Interviewer: The target is a DeoR family transcriptional regulator from Haloarcula: MTKWTSRDKIWNTALKKTDEIRPEAFAHAIGVSERTARDCLETMHESGVLSKQGGKGREPAVYSSLVDHPEAAE

The starting binder is a nanobody, numbered sequentially along its chain: QVQLQESGGGLVQAGGSLRLSCAASGSTISNYNAGWYRQAPGKEREFVATITSGGRTDYADSVKGRFTISRDNAKNTVYLQMNSLKPEDTAVYYCAVWDSSLYYYGRLPYYWGQGTQVTVSS

In silico complex, binder last:
Amino acid sequence: MTKWTSRDKIWNTALKKTDEIRPEAFAHAIGVSERTARDCLETMHESGVLSKQGGKGREPAVYSSLVDHPEAAE
Amino acid sequence: QVQLQESGGGLVQAGGSLRLSCAASGSTISNYNAGWYRQAPGKEREFVATITSGGRTDYADSVKGRFTISRDNAKNTVYLQMNSLKPEDTAVYYCAVWDSSLYYYGRLPYYWGQGTQVTVSS
């Protein structure tokens, strides 16, 4: 059983997501604080693994994974 | 079209070191982001390390301080130096490259290697 930190949980879950990642809903779905998720998703964007839409001024940020795992759909 | 070939895997005792290489052919990868991922039997593939085209690195918490990703653009190759290896690091290691510069959002073409086995014995 993998013992992920909150950060590792966010990275691994977000990288596998096939639809948009909305930070509030994403944080709730995986059981981490909204602040931790927002900070980590932004870091993932800066690291080139997520695209980012919005996040300027009052627009909420929305992310999508740029990395596709080669495993067939399970 | 980019083809990736990993090498450097093998059997090593706990506490040991290995250096994985990911040689790219078909196109230059200097403008690509690159990463290493791993998958143990019966487990999901998981993130290990990434390096951007500009050289920024990030690591999974489970490998921080032990693993170092690097790139040599002149050799069109990405590396993973793995130190202080543990049995928990046993997995097939895959490299990947992807380019985010051509998309506003969504997926860009990206490529995976075939994987190289790393086995860490106690």

Where do they meet?

Designer: Every structure and outcome here is a computed prediction, with nothing measured in a lab. The binder's CDR2 and nearby framework lie against the target's helical residues Arg7, Trp11, Glu46 and Ser47. CDR3 reaches the target's loops at Gly48, Val49, Val67 and Asp68.

Interviewer: Should I expect Trp98 to Ile, in CDR3, to leave predicted binding intact, or change it?

Designer: Change it, for the better, making this the current lead. Tryptophan hydrogen-bonds to the backbone of target Gly48 and rests against Val49 and Val67. Isoleucine only grazes the target's Gly48 and Leu66. A smaller hydrophobic side chain may fit more easily, though the contacts alone don't explain the gain.

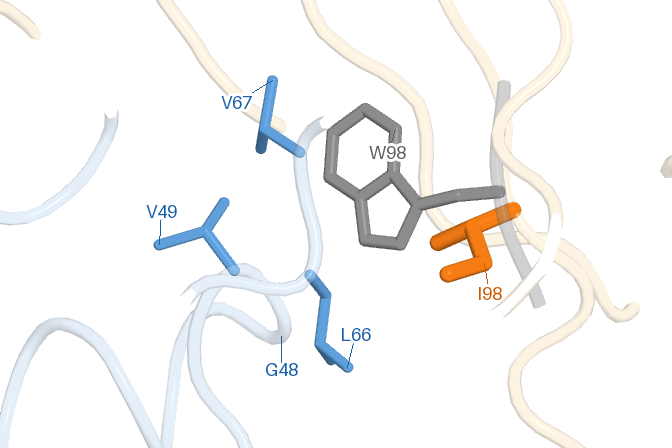
Trp98 to Ile beside target Gly48, Val49, Leu66 and Val67, with the old side chain gray, the new orange and the target blue. Here and below, any dashes link polar atoms that lie close in one sampled model; some don't hold up in repeat predictions, and the text doesn't count them.

Interviewer: Is the prediction for Thr52 to Gln, in CDR2, with Leu108 to Tyr, in CDR3, better, worse or a tie?

Designer: Much worse. Glutamine keeps threonine's contact with target Ser47 and adds a hydrogen bond to the target's Glu46 backbone, but binder Arg56 loses its salt bridge to that glutamate. Tyrosine mostly gives up leucine's contact with target Leu66. Either larger side chain could be responsible.

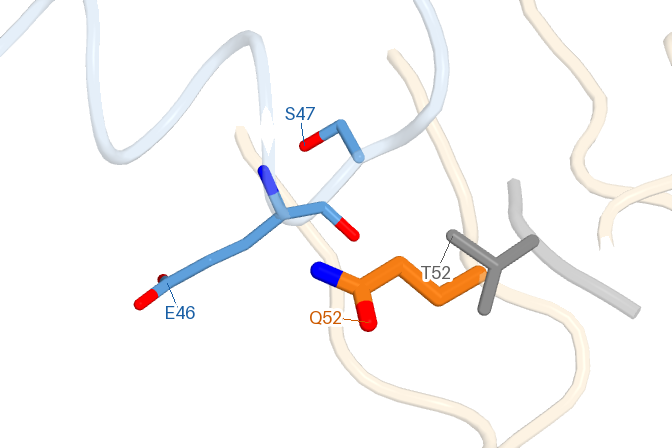
Thr52 to Gln near target Glu46 and Ser47.

Interviewer: Hypothetically, would Arg56 to Thr with Asp58 to Asn, both in CDR2, make modelled binding worse or better?

Designer: Neither, so the current lead stays. Threonine loses arginine's salt bridge to target Glu46. Asparagine replaces aspartate's salt bridge to target Arg7 with a hydrogen bond, while still touching Trp11 and bonding to Ser47. Neither salt bridge seems indispensable in this combination.

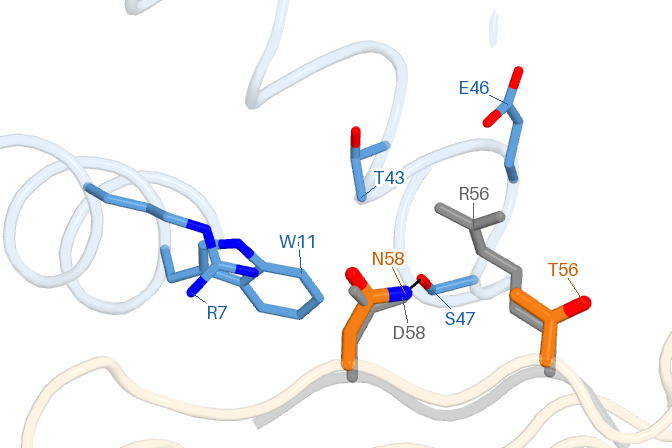
Arg56 to Thr and Asp58 to Asn near target Arg7, Trp11, Glu46 and Ser47.

Interviewer: Does Asp58 to Asn with Tyr110 to Lys, in CDR3, weaken predicted binding?

Designer: Yes, greatly. This time asparagine loses target Arg7 altogether, and binder Asp61 stops nestling against it. Lysine keeps tyrosine's contact with target Val67, and adds Leu66 and a salt bridge to Asp68. The loosened hold on Arg7 may outweigh that, but the substitutions aren't separated.

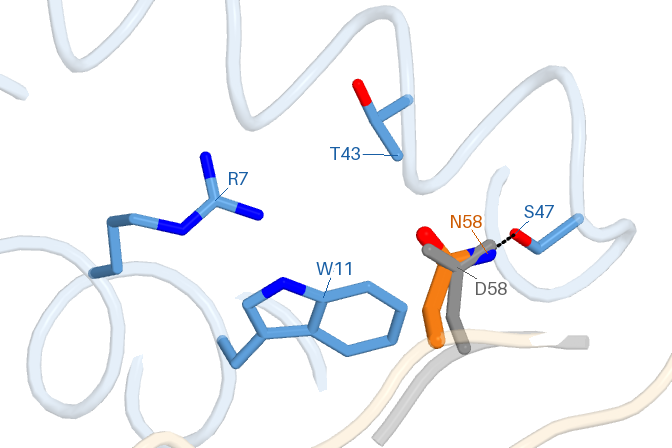
Asp58 to Asn near target Arg7, Trp11 and Ser47.

Interviewer: Should I expect Tyr105 to His, in CDR3, to change predicted binding?

Designer: No, it stays about the same, and the substitution isn't kept. Neither ring makes lasting contact with the target, which probably explains the tolerance.

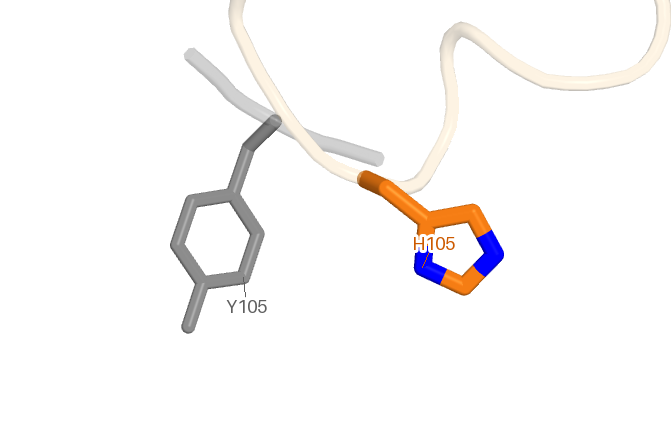
Tyr105 to His, with the old binder laid onto the new pose and no target residue close enough to draw.

Interviewer: How would you tag the prediction for Tyr105 to Leu with Tyr110 to Lys?

Designer: Better, and both join the current lead. Position 105 still stays clear of the target. Lysine keeps the contact with target Val67 and hydrogen-bonds to the His69 backbone. Elsewhere, binder Arg45 gains a salt bridge to target Asp68, and binder Ile98 reaches Val67. A closer fit along this loop may help, though neither substitution can claim the credit alone.

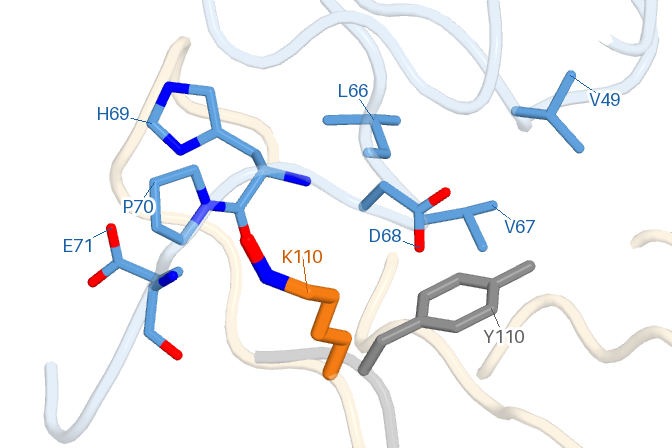
Tyr110 to Lys beside target Val67, Asp68 and His69.

Interviewer: Would Arg56 to Tyr with Tyr103 to His, in CDR3, be predicted to help or hurt?

Designer: Hurt, badly. Tyrosine at 56 lies against target Ser47, giving up the Glu46 salt bridge. Histidine loses the contacts Tyr103 made with target Ser51 and Leu66, and the binder settles somewhat differently. Since Arg56 was replaceable in an earlier design, I suspect the loss of Tyr103, although a bulky ring at 56 could also be at fault.

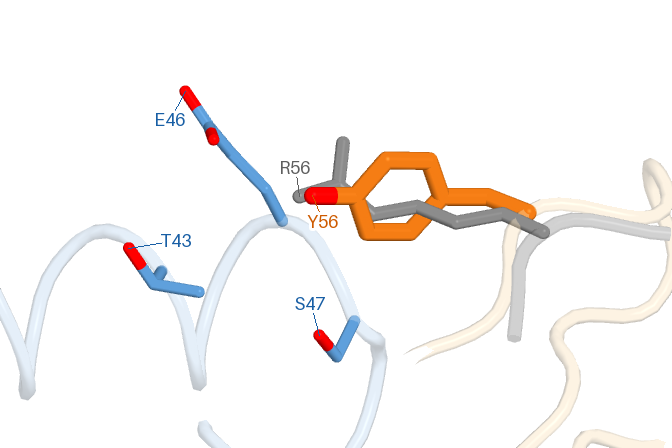
Arg56 to Tyr near target Thr43, Glu46 and Ser47.

Interviewer: Does Asp58 to Thr, by itself, weaken modelled binding?

Designer: Yes, severely. Threonine still touches target Trp11 and bonds to Ser47, but the Arg7 salt bridge disappears. Binder Tyr59 and Asp61 also lose their bonds to that arginine. Short, neutral threonine apparently cannot hold Arg7 as aspartate does, or as asparagine managed in one design.

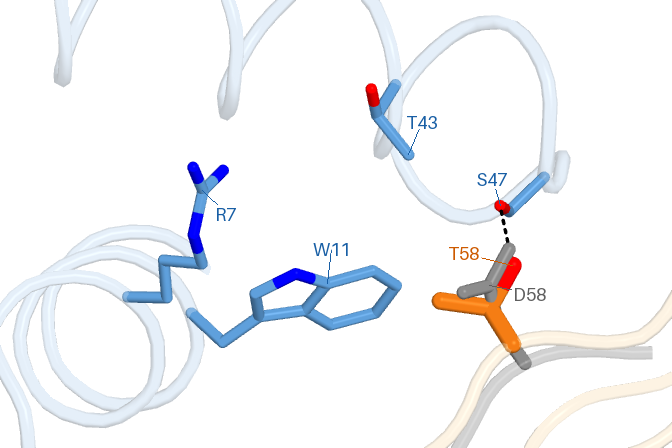
Asp58 to Thr near target Arg7, Trp11 and Ser47.

Interviewer: Should I expect the reversion Ile98 to Trp to leave predicted binding intact?

Designer: No, it changes it much for the worse. Tryptophan regains the hydrogen bond to target Gly48 and touches Val49 and Val67, but loses isoleucine's contact with Leu66. Binder Arg45 loses target Asp68, and binder Lys110 switches to it from His69. The large ring may disturb the fit along this loop.

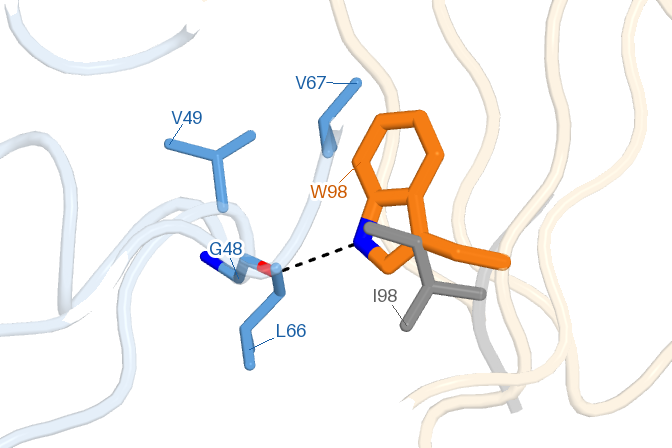
Ile98 to Trp beside target Gly48, Val49, Leu66 and Val67.

Interviewer: Better, worse or a tie in the prediction for Arg107 to Asn, in CDR3?

Designer: Far worse. Arginine only brushes target Glu74 and asparagine makes no lasting contact, so direct contacts explain little. Binder Arg45 and Lys110 lose their bonds to target Asp68 and His69. Positive charge may help near this acidic tail, or arginine may support CDR3's shape.

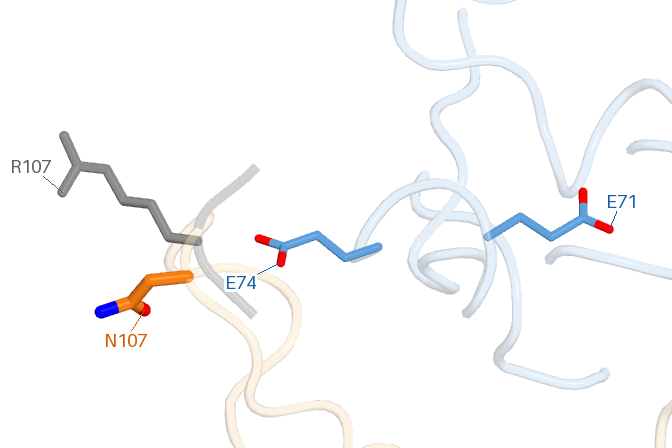
Arg107 to Asn near target Glu71 and Glu74.

Interviewer: Hypothetically, would Leu108 to Arg with Lys110 to Met make modelled binding worse or better?

Designer: Better, and this design becomes the current lead. Position 108 trades contact with target Leu66 for a salt bridge to Asp68, which binder Arg45 releases. Binder Pro109 now covers Leu66. Methionine keeps the Val67 contact but drops lysine's bond to His69. Charge facing aspartate and a nonpolar chain facing valine make chemical sense, though their contributions aren't separated.

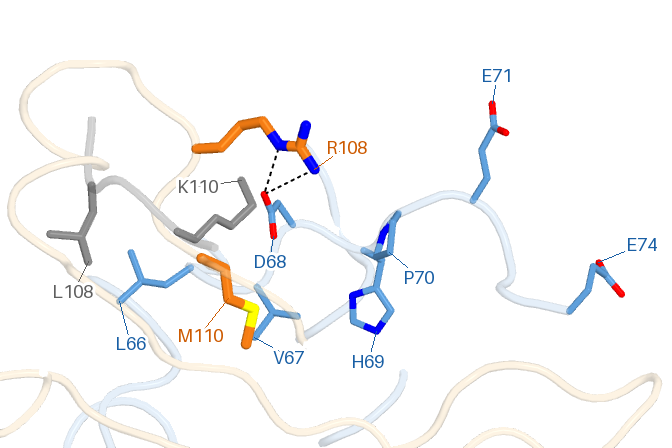
Leu108 to Arg and Lys110 to Met beside target Leu66, Val67, Asp68 and His69.

Interviewer: Does Asp58 to Asn with Met110 to Lys weaken predicted binding?

Designer: Yes, by a wide margin. Asparagine keeps target Trp11 and Ser47 but again loses Arg7. Lysine touches target Val67 as methionine did, while binder Asn33 loses its bond to target Gly48. Lysine featured in an earlier lead, so position 58 is the likelier cause.

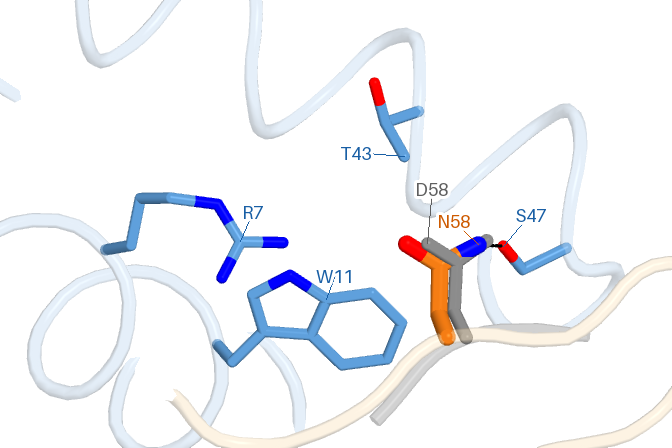
Asp58 to Asn near target Arg7, Trp11 and Ser47.

Interviewer: Should I expect Asp58 to Pro with Leu105 to Tyr to change predicted binding?

Designer: Yes, much for the worse. The nanobody docks differently. Proline leaves aspartate's partners for target Leu66, while the previously uninvolved position 105 lands by target Arg7, Asp8, Cys40 and Thr43. Earlier leads carried Tyr105, so I suspect proline, which has no charge and constrains the backbone.

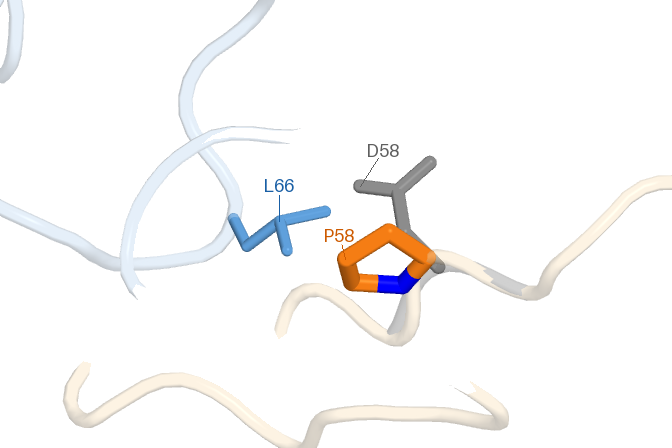
Asp58 to Pro near target Leu66, with the old binder laid onto the new pose.

Interviewer: What tag does the prediction give Thr50 to Ile, in CDR2, with Arg108 to Thr?

Designer: Far worse, with no reliable placement of the binder, so I can't describe new contacts. Thr50 sat against target Trp11, and Arg108 paired with target Asp68. Isoleucine might crowd the tryptophan, and threonine cannot form a salt bridge, but the cause is unresolved.

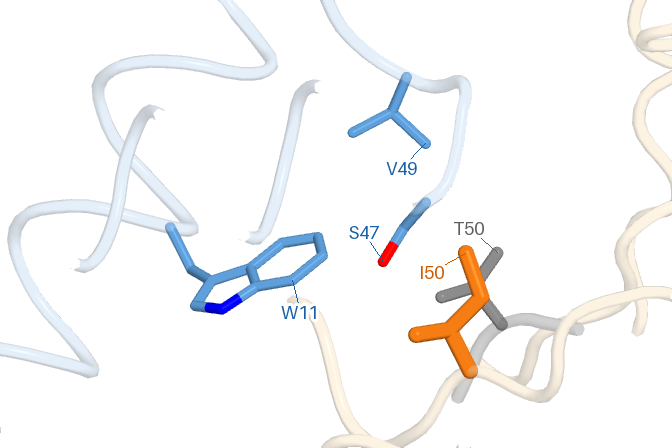
Thr50 to Ile near target Trp11, Ser47 and Val49.

Interviewer: Would Asn33 to Gln, in CDR1, with Ile98 to Trp be expected to improve binding or worsen it?

Designer: Worsen it, greatly. The longer glutamine loses asparagine's hydrogen bond to the target's Gly48 backbone. Tryptophan bonds there, but both it and binder Pro109 are out of contact with target Leu66. Tryptophan was already costly alone, so glutamine's share is uncertain.

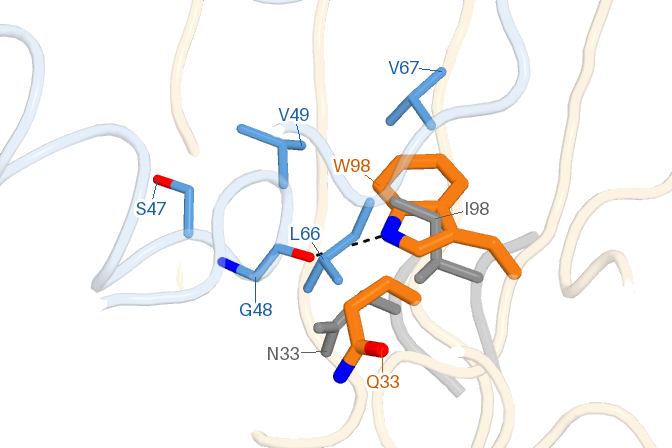
Asn33 to Gln and Ile98 to Trp near target Gly48, Val49, Leu66 and Val67.

Interviewer: Does Tyr59 to Leu, in CDR2, with Met110 to Tyr weaken predicted binding?

Designer: No, it looks about the same, and the current lead stays. Position 59 bonds to target Arg7 through its backbone, which leucine can do too. Tyrosine at 110 keeps target Val67 and adds a hydrogen bond to Asp68, perhaps offset by lost contacts at binder Asn33, Thr50 and Arg56.

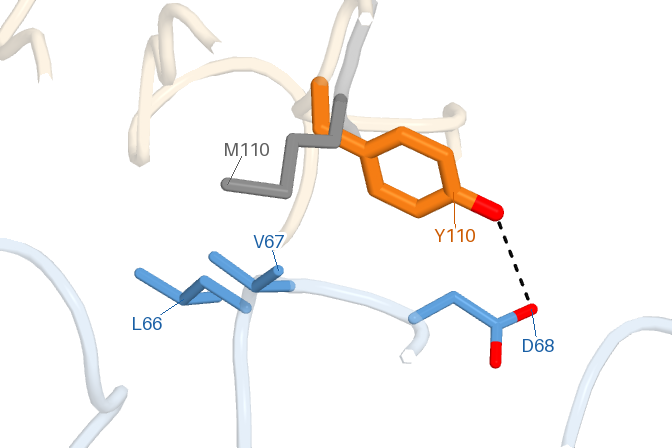
Met110 to Tyr beside target Leu66, Val67 and Asp68.

Interviewer: Which design comes out best overall?

Designer: The one carrying Trp98 to Ile, Tyr105 to Leu, Leu108 to Arg and Tyr110 to Met. It is predicted to bind far better than the start, with a confidently modelled interface: QVQLQESGGGLVQAGGSLRLSCAASGSTISNYNAGWYRQAPGKEREFVATITSGGRTDYADSVKGRFTISRDNAKNTVYLQMNSLKPEDTAVYYCAVIDSSLYYLGRRPMYWGQGTQVTVSS

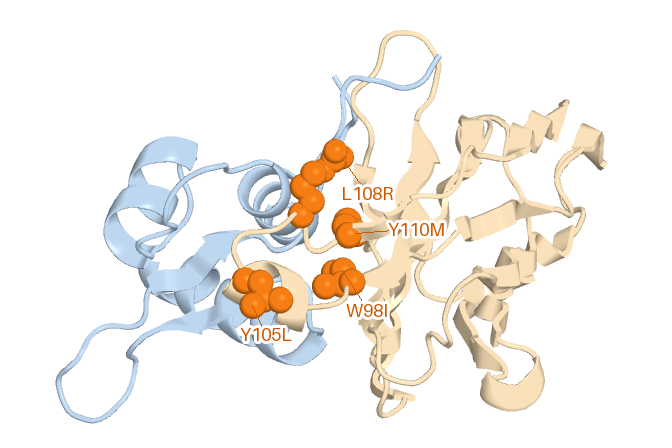
The final complex, with the target pale blue, the binder pale orange and side chains that differ from the start as orange spheres.

Interviewer: What does this target want from a binder?

Designer: On the helical side, the predictions favor aspartate at binder position 58, holding target Arg7 together with Asp61. Asparagine there ties only in the design where it still bonds to Arg7. Binder Phe47 and Thr50 cover target Trp11 in the best design.

Along the target's loops, they favor compact, hydrophobic isoleucine at 98 against Val49 and Leu66. They also favor arginine at 108 facing Asp68, paired with methionine at 110 against Val67, though that position accommodates several large side chains. Arg107 is worth keeping despite little direct contact, and probably Tyr103 against target Ser51 and Leu66. Positions 59 and 105 appear more forgiving.

The predictions argue against tryptophan at 98, asparagine at 107 and anything at 58 that lets go of Arg7. Larger side chains at 33, 50 and 52 also warrant caution, although each fares poorly only alongside another substitution.